Substitutions in a minibinder against a fibronectin type-III domain

The target is a fibronectin type-III domain-containing protein from Sauria.

Target sequence: MPDFINYTPASPSAPRVVDTTMHSISLAWSKPTYDGGADLLGYVLEMKEEGSEQWYRAHTTATLRNAEFIVTGLKTNQKYQFRVAATNVNGMSEFSESSAEIEPVERIGNLKT

Starting binder sequence: SEEEEEDRRLFRILLRRKLRRIERFINQAREAGDEVSAARLEASKQNLRQNRNKYFLKFRAERAAQRRAAQ

Predicted complex (target, then binder):
């Protein structure tokens, strides 16, 4: 019986910045092009600070349901990068490519990502 | 001027969209029981409203720079 083995999903797109405030960064991404043969259960978003090598979870829940999230509690004058992985019953994909370095600022206007 | 009127109109649209986005995330945070994030986002909303003129001036300066770069 071929092909009863399902896989982890393909990686999502790199997170893009939708908006920032003084202490938050709003992100969105595209779901993976291939779910691994099983429905996606959610996403894991990681972040790191400029000058650190350590990635850490950006959220307190086990996974995120939607392909968007807002990270709050961020320091002013600090740049951050983000990466995201998708999950299904078989496990977690590889992480996406990292986002650009983003600083939380209060502004109105277009964001380049 | 036409440029100033355009900038005011666009700023109003973008600010309204930003405030609505923040409100949506406040609701999501409260539904998830994350009152710390909800309070932080409420403060961000209030800062935008209280400092609207400051942010308009920054926006207008950015628009002028964009016009110069396009020439």
């Amino acid at each position: 019986m071929p092909d009863f083995i399902n896989y982890t999903p393909a990686s999502p797109s790199a997170p893009r910045v939708v908006d920032t405030t003084m202490h938050s960064i709003s992100l969105a991404w595209s779901k993976p092009t291939y779910d691994g043969g099983a429905d996606l259960l959610g996403y894991v978003l990681e972040m790191k600070e400029e000058g650190s090598e350590q990635w850490y979870r950006a959220h307190t829940t086990a996974t995120l349901r939607n392909a968007e999230f807002i990270v709050t509690g961020l320091k002013t004058n600090q740049k951050y990068q983000f990466r995201v992985a998708a999950t299904n019953v078989n496990g977690m994909s590889e992480f996406s490519e990292s986002s650009a370095e983003i600083e939380p600022v209060e502004r109105i206007g277009n964001l380049k990502t | 001027s036409e440029e100033e009127e355009e900038d005011r109109r666009l700023f109003r649209i973008l600010l309204r969209r930003k405030l609505r986005r923040i409100e949506r995330f406040i609701n999501q945070a409260r539904e998830a029981g994350d009152e710390v994030s909800a309070a932080r986002l409420e403060a961000s909303k209030q800062n935008l409203r209280q400092n609207r003129n400051k942010y308009f001036l920054k926006f207008r300066a950015e628009r002028a720079a964009q016009r110069r770069a396009a020439q």

All structures and binding outcomes here are computed predictions, with no measured affinities behind them.

The first step changed binder Arg24 to Met and Phe59 to Leu. Arg24, in helix 1, had formed a salt bridge with target Glu68, while Phe59, in helix 2, lay against target Gly109. The variant ranked far worse and could not be placed confidently on the target. Losing the charge pair may have mattered, but the two effects were not separated. The starting design remained the parent, the best design so far.

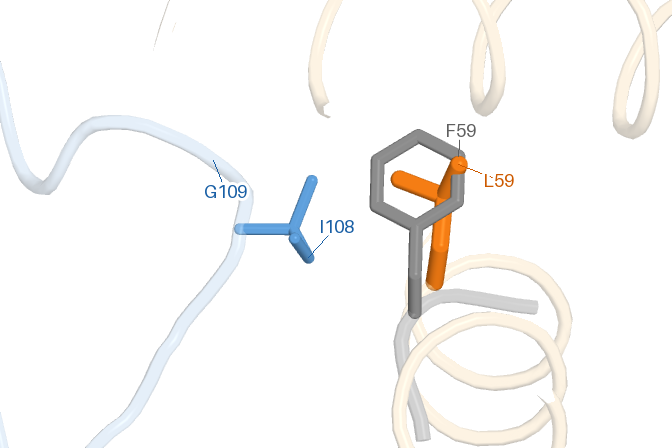
Binder Phe59 to Leu near target Ile108 and Gly109, with the old side chain gray, the new one orange and target residues blue. Here and below, any dashes link polar atoms that lie close in one sampled model; the discussion ignores those that don't recur across predictions.

Next, binder Lys45, a helix 2 residue without steady target contact, was changed to Ile. Predicted binding was stronger, and this became the parent. Ile45 made no steady contact either, though binder Arg40 gained packing against target Thr72. Any benefit was presumably indirect.

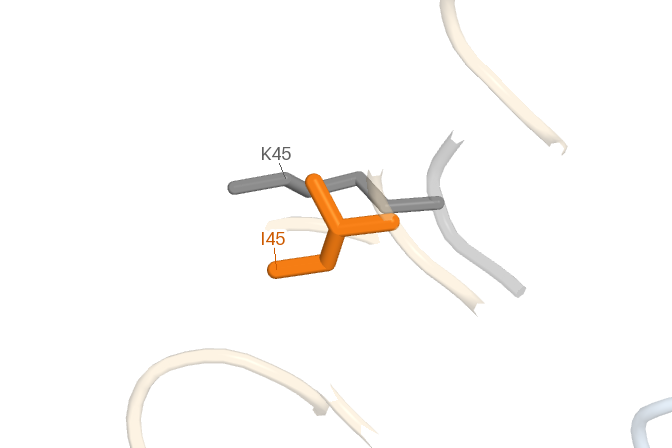
Binder Lys45 to Ile, with no target residue close enough to draw.

Binder Arg21 to Glu altered a helix 1 residue that packed against target Val18 and Asp19 and formed a salt bridge with the latter. The variant underperformed badly in silico and was discarded. It had no reliable pose, probably because an attraction to Asp19 had become a repulsion between acids.

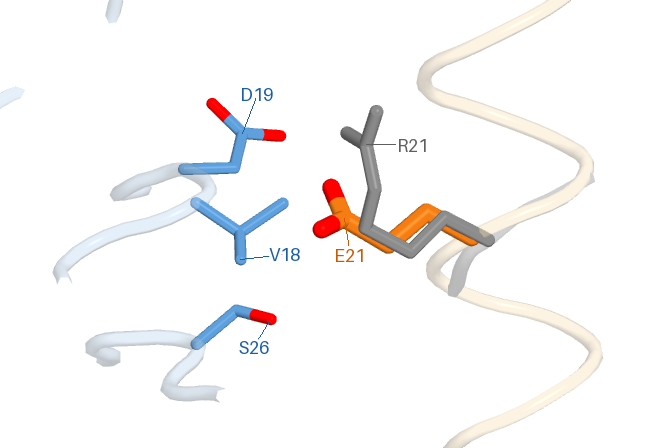
Binder Arg21 to Glu, overlaid on the parent's pose, near target Val18, Asp19 and Ser26.

The same binder Arg21 was then changed to Lys, together with Ala29 to Phe at a helix 1 position lacking steady contact. Predicted binding was far weaker, and the parent stayed. No dependable pose emerged. Lysine keeps the charge but lacks arginine's flat, multiply hydrogen-bonding tip, which target Asp19 may need, although Phe29 could also have contributed.

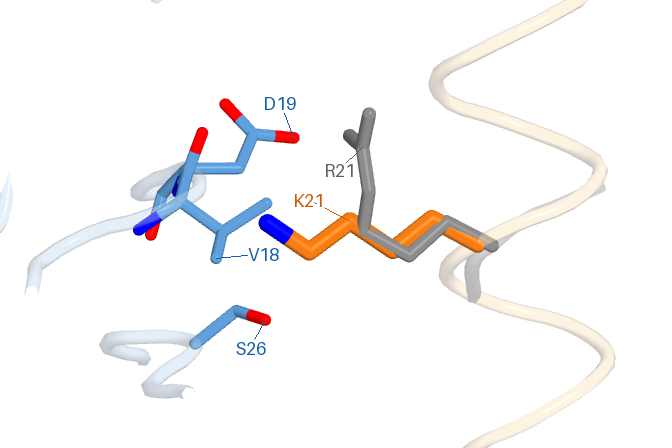
Binder Arg21 to Lys, overlaid on the parent's pose, near target Val18, Asp19 and Ser26.

Binder Ala29 to Phe was tried again, now with Arg40 to Glu. Ala29 had no steady partner, while Arg40, in helix 2, hydrogen-bonded to target Thr72 and packed against it and Gly73. This pair ranked better and was carried forward. Phe29 covered target Phe69, Ile70 and Thr72, and Glu40 kept the Thr72 packing while hydrogen-bonding to the Gly73 backbone. Binder Ser37 gained packing on Thr72, whereas Arg21 lost its packing on Asp19 and Gln28 its hydrogen bond to Glu68. Burying more of the target's strand plausibly helped, though neither substitution can claim the gain alone. The result also made Lys21 the likelier culprit in the previous step.

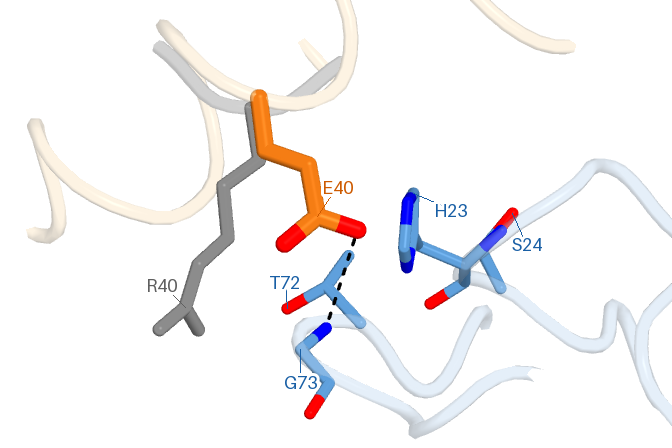
Binder Arg40 to Glu near target His23, Ser24, Thr72 and Gly73.

The following step combined binder Leu14 to Tyr with Ser37 to Trp. Leu14, in helix 1, rested on target Ile108, and Ser37, in helix 2, touched and hydrogen-bonded to target Thr72. The result ranked far below the parent and was dropped. Its placement was uncertain, but either larger ring could have crowded a close-fitting site.

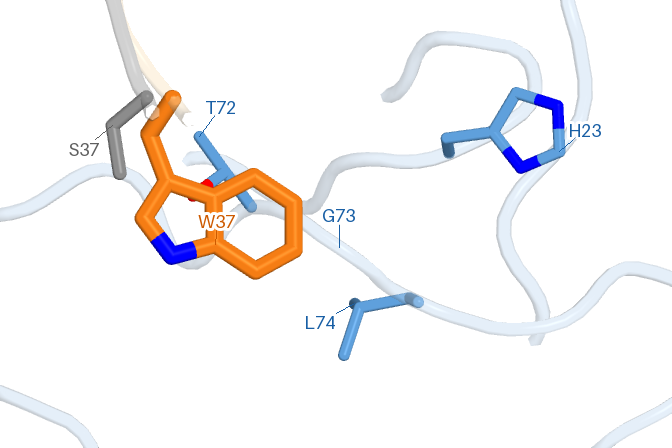
Binder Ser37 to Trp, overlaid on the parent's pose, near target His23, Thr72, Gly73 and Leu74.

In helix 2, binder Glu62 to Gly was paired with Ala64 to Arg. Glu62 formed a salt bridge with target Arg107, and Ala64 had no lasting contact. Predicted binding was essentially unchanged, so the parent was kept. Neither new residue engaged the target, suggesting that this salt bridge contributed little.

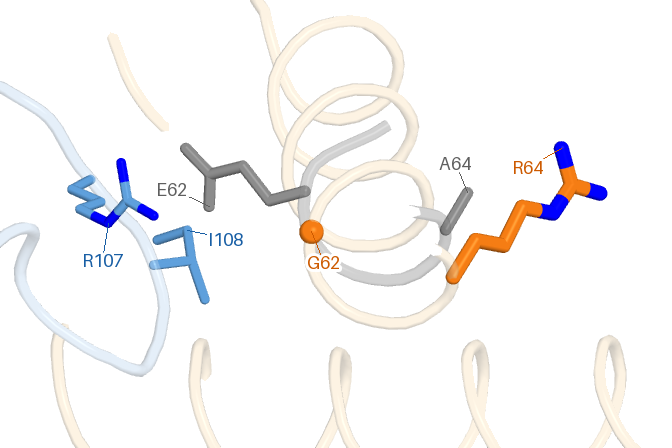
Binder Glu62 to Gly and Ala64 to Arg, with target Arg107 and Ile108.

Binder Ala32 to His and Phe59 to Val came next. Ala32, in helix 1, had no steady contact, and Phe59 in this parent leaned on target Ile108. The variant ranked level with the parent and was not adopted. His32 only grazed target Thr61, and Val59 still reached Ile108. Binder Leu14, Ser44 and Tyr55 gained packing on target Gly109, Thr21 and Ile108, respectively. Position 59 apparently did not need a ring, which cast more suspicion on the loss of Arg24 in the first step.

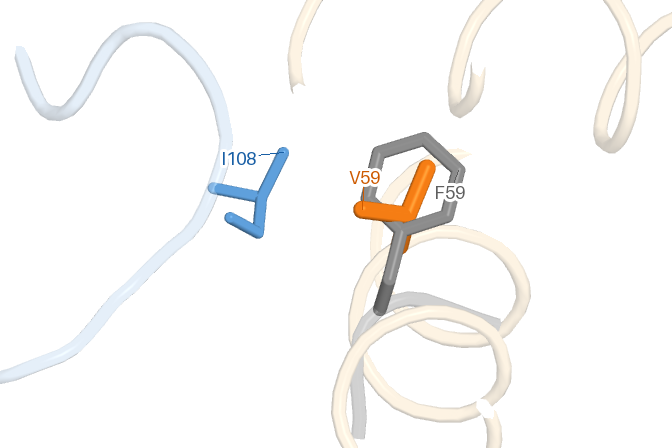
Binder Phe59 to Val beside target Ile108.

Binder Ser37, which packed against and hydrogen-bonded to target Thr72, was then changed to Tyr alone. Predicted binding weakened, and serine was retained. Tyr37 lay against target Thr60 instead, and binder Phe29 lost touch with Thr72, although Glu40 gained a hydrogen bond to it. As the tryptophan variant had hinted, this spot seemed to suit a small polar side chain.

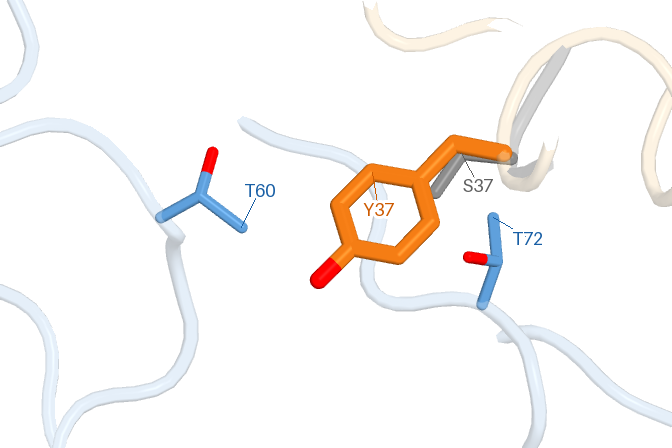
Binder Ser37 to Tyr near target Thr60 and Thr72.

Binder Phe11 to Met replaced a helix 1 ring that sat against target Ile108. The two designs performed about equally in silico, and the parent stood. Met11 preserved the contact, while binder Leu10, Glu40 and Ser44 picked up target Leu111, His23 and Thr21, respectively. A flexible hydrophobic side chain seemed sufficient here.

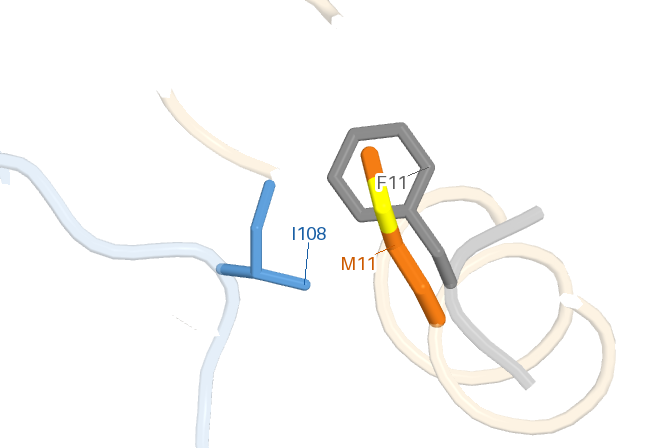
Binder Phe11 to Met beside target Ile108.

Another step joined binder Phe25 to Tyr with Glu40 to His. Phe25, in helix 1, spanned target Glu68, Phe69 and Ile70, while Glu40 contacted Thr72 and the Gly73 backbone. The pair ranked much worse and was set aside. No trustworthy pose was found. The added hydroxyl may have fitted poorly against the strand, or histidine may have failed to replace the backbone hydrogen bond.

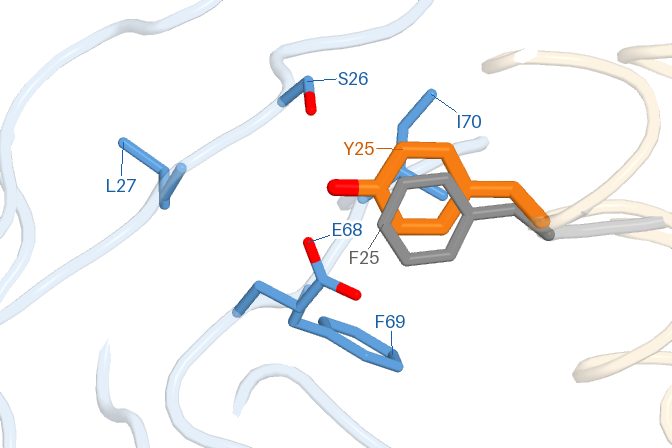
Binder Phe25 to Tyr, overlaid on the parent's pose, near target Ser26, Leu27, Glu68, Phe69 and Ile70.

Binder Glu40 to Lys changed only that partner of target Thr72 and Gly73. Predicted binding fell sharply, so glutamate stayed. The pose shifted and Lys40 had no steady contact. Binder Leu14 lost target Ile108, Phe29 lost Thr72, and Ser37 lost its hydrogen bond. Since arginine had been accommodated earlier, positive charge alone was an unlikely explanation. More plausibly, lysine failed to reproduce the hydrogen bonding that both arginine and glutamate had made here.

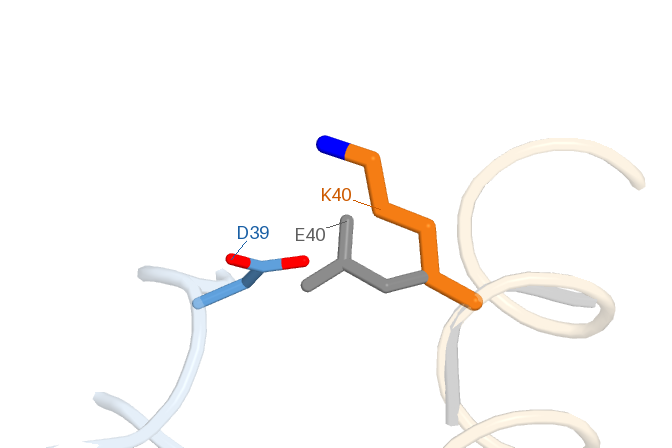
Binder Glu40 to Lys, with the parent overlaid on the variant's pose and target Asp39 drawn.

Binder Glu31 to Ala in helix 1 and Gln66 to Ala in helix 2 involved two residues without steady target contacts. The ranking hardly moved, and the parent was unchanged. Binder Ser44 gained packing on target Thr21, but neither alanine engaged the target, consistent with positions outside the interface.

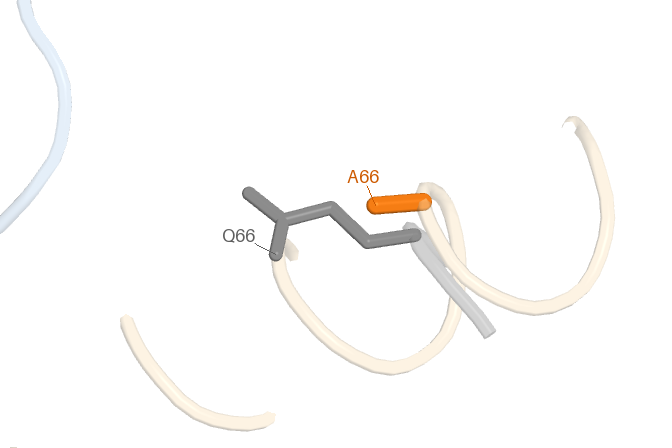
Binder Gln66 to Ala, with no target residue within drawing range.

Within helix 1, binder Ile22 to Leu accompanied Gln28 to Tyr. Ile22 had only brushed target Thr21, and Gln28 had skimmed Asn66 and Glu68. The variant outperformed the parent in silico and replaced it. Leu22 now packed against Thr21 and Tyr28 against Phe69, while binder Leu14 gained target Gly109 and Glu40 gained His23. Turning marginal contacts into fuller packing probably helped, though each substitution's share was unknown.

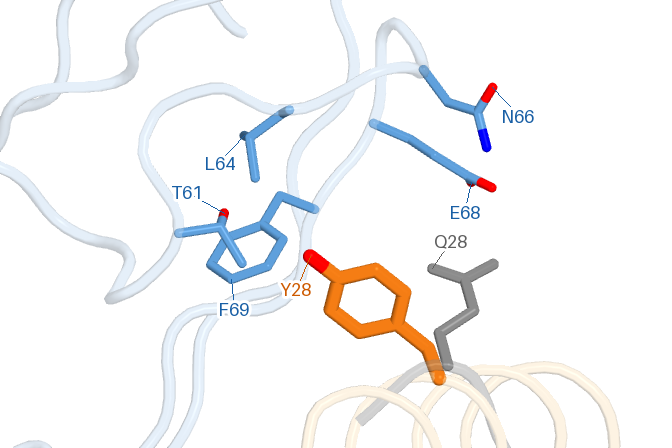
Binder Gln28 to Tyr near target Thr61, Leu64, Asn66, Glu68 and Phe69.

Binder Arg21 to Ala was then combined with Phe25 to Asn. Arg21 contacted target Val18 and Asp19, and Phe25 covered Glu68 through Ile70. Far weaker binding was predicted, and neither was kept. Ala21 had no steady partner, and Asn25 touched only Ile70. Binder Arg24 lost its salt bridge to Glu68, Tyr28 lost Phe69, and Leu14 lost Gly109. Shrinking two central side chains apparently loosened the surrounding interface too.

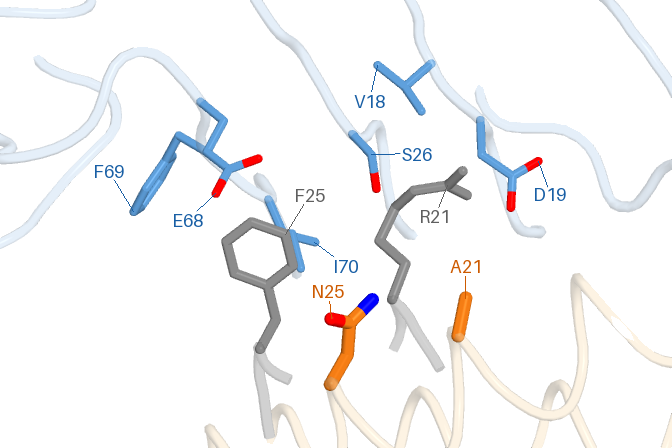
Binder Phe25 to Asn and Arg21 to Ala near target Val18, Asp19, Glu68, Phe69 and Ile70.

Binder Phe25 to Gln and Phe29 to Tyr altered the rings covering target Glu68 through Ile70 and Phe69, Ile70 and Thr72, respectively. This variant ranked far worse, leaving the parent in place. Gln25 retained only Ile70. Tyr29 packed on Phe69 and Thr72 and hydrogen-bonded to the Ile70 backbone, but binder Glu40 lost its packing on Thr72 and Leu41 on Ile70. The new hydrogen bond seemingly could not make up for the lost nonpolar contact.

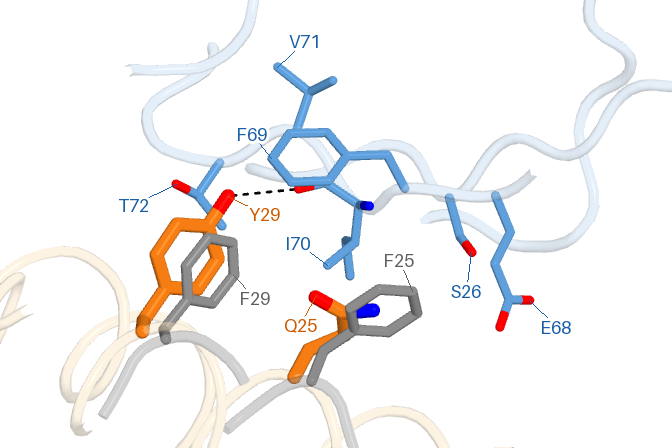
Binder Phe29 to Tyr and Phe25 to Gln near target Glu68, Phe69, Ile70 and Thr72.

The best design overall carried Ile22 to Leu, Gln28 to Tyr, Ala29 to Phe, Arg40 to Glu and Lys45 to Ile. It ranked far better than the start, with a confidently predicted interface.

Final binder sequence: SEEEEEDRRLFRILLRRKLRRLERFINYFREAGDEVSAAELEASIQNLRQNRNKYFLKFRAERAAQRRAAQ

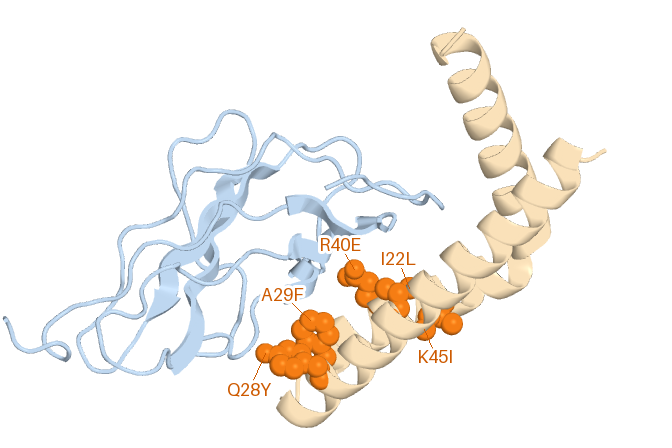
The final complex, with the target pale blue, the binder pale orange and side chains differing from the start as orange spheres.

The predictions favored a binder that covered the target strand around Phe69, Ile70 and Thr72 with Phe25, Tyr28, Phe29 and Leu41, and met target Thr21 with Leu22. They favored arginine at binder position 21 for target Asp19, and probably at 24 for Glu68. Binder Lys18 bridged target Asp19 and Glu106 but was never varied. Near target Thr72 and Gly73, the preferred binder residues were a small, hydrogen-bonding Ser37 and a Glu40 that reached the backbone. Target Ile108 took hydrophobic partners, with Leu14 retained and some freedom at binder positions 11 and 59, while the salt bridge from Glu62 appeared dispensable. The changes to avoid, according to the predictions, were replacing Arg21, a bulky ring at 37, lysine at 40, and polar replacements for Phe25, though those were tested only alongside other substitutions.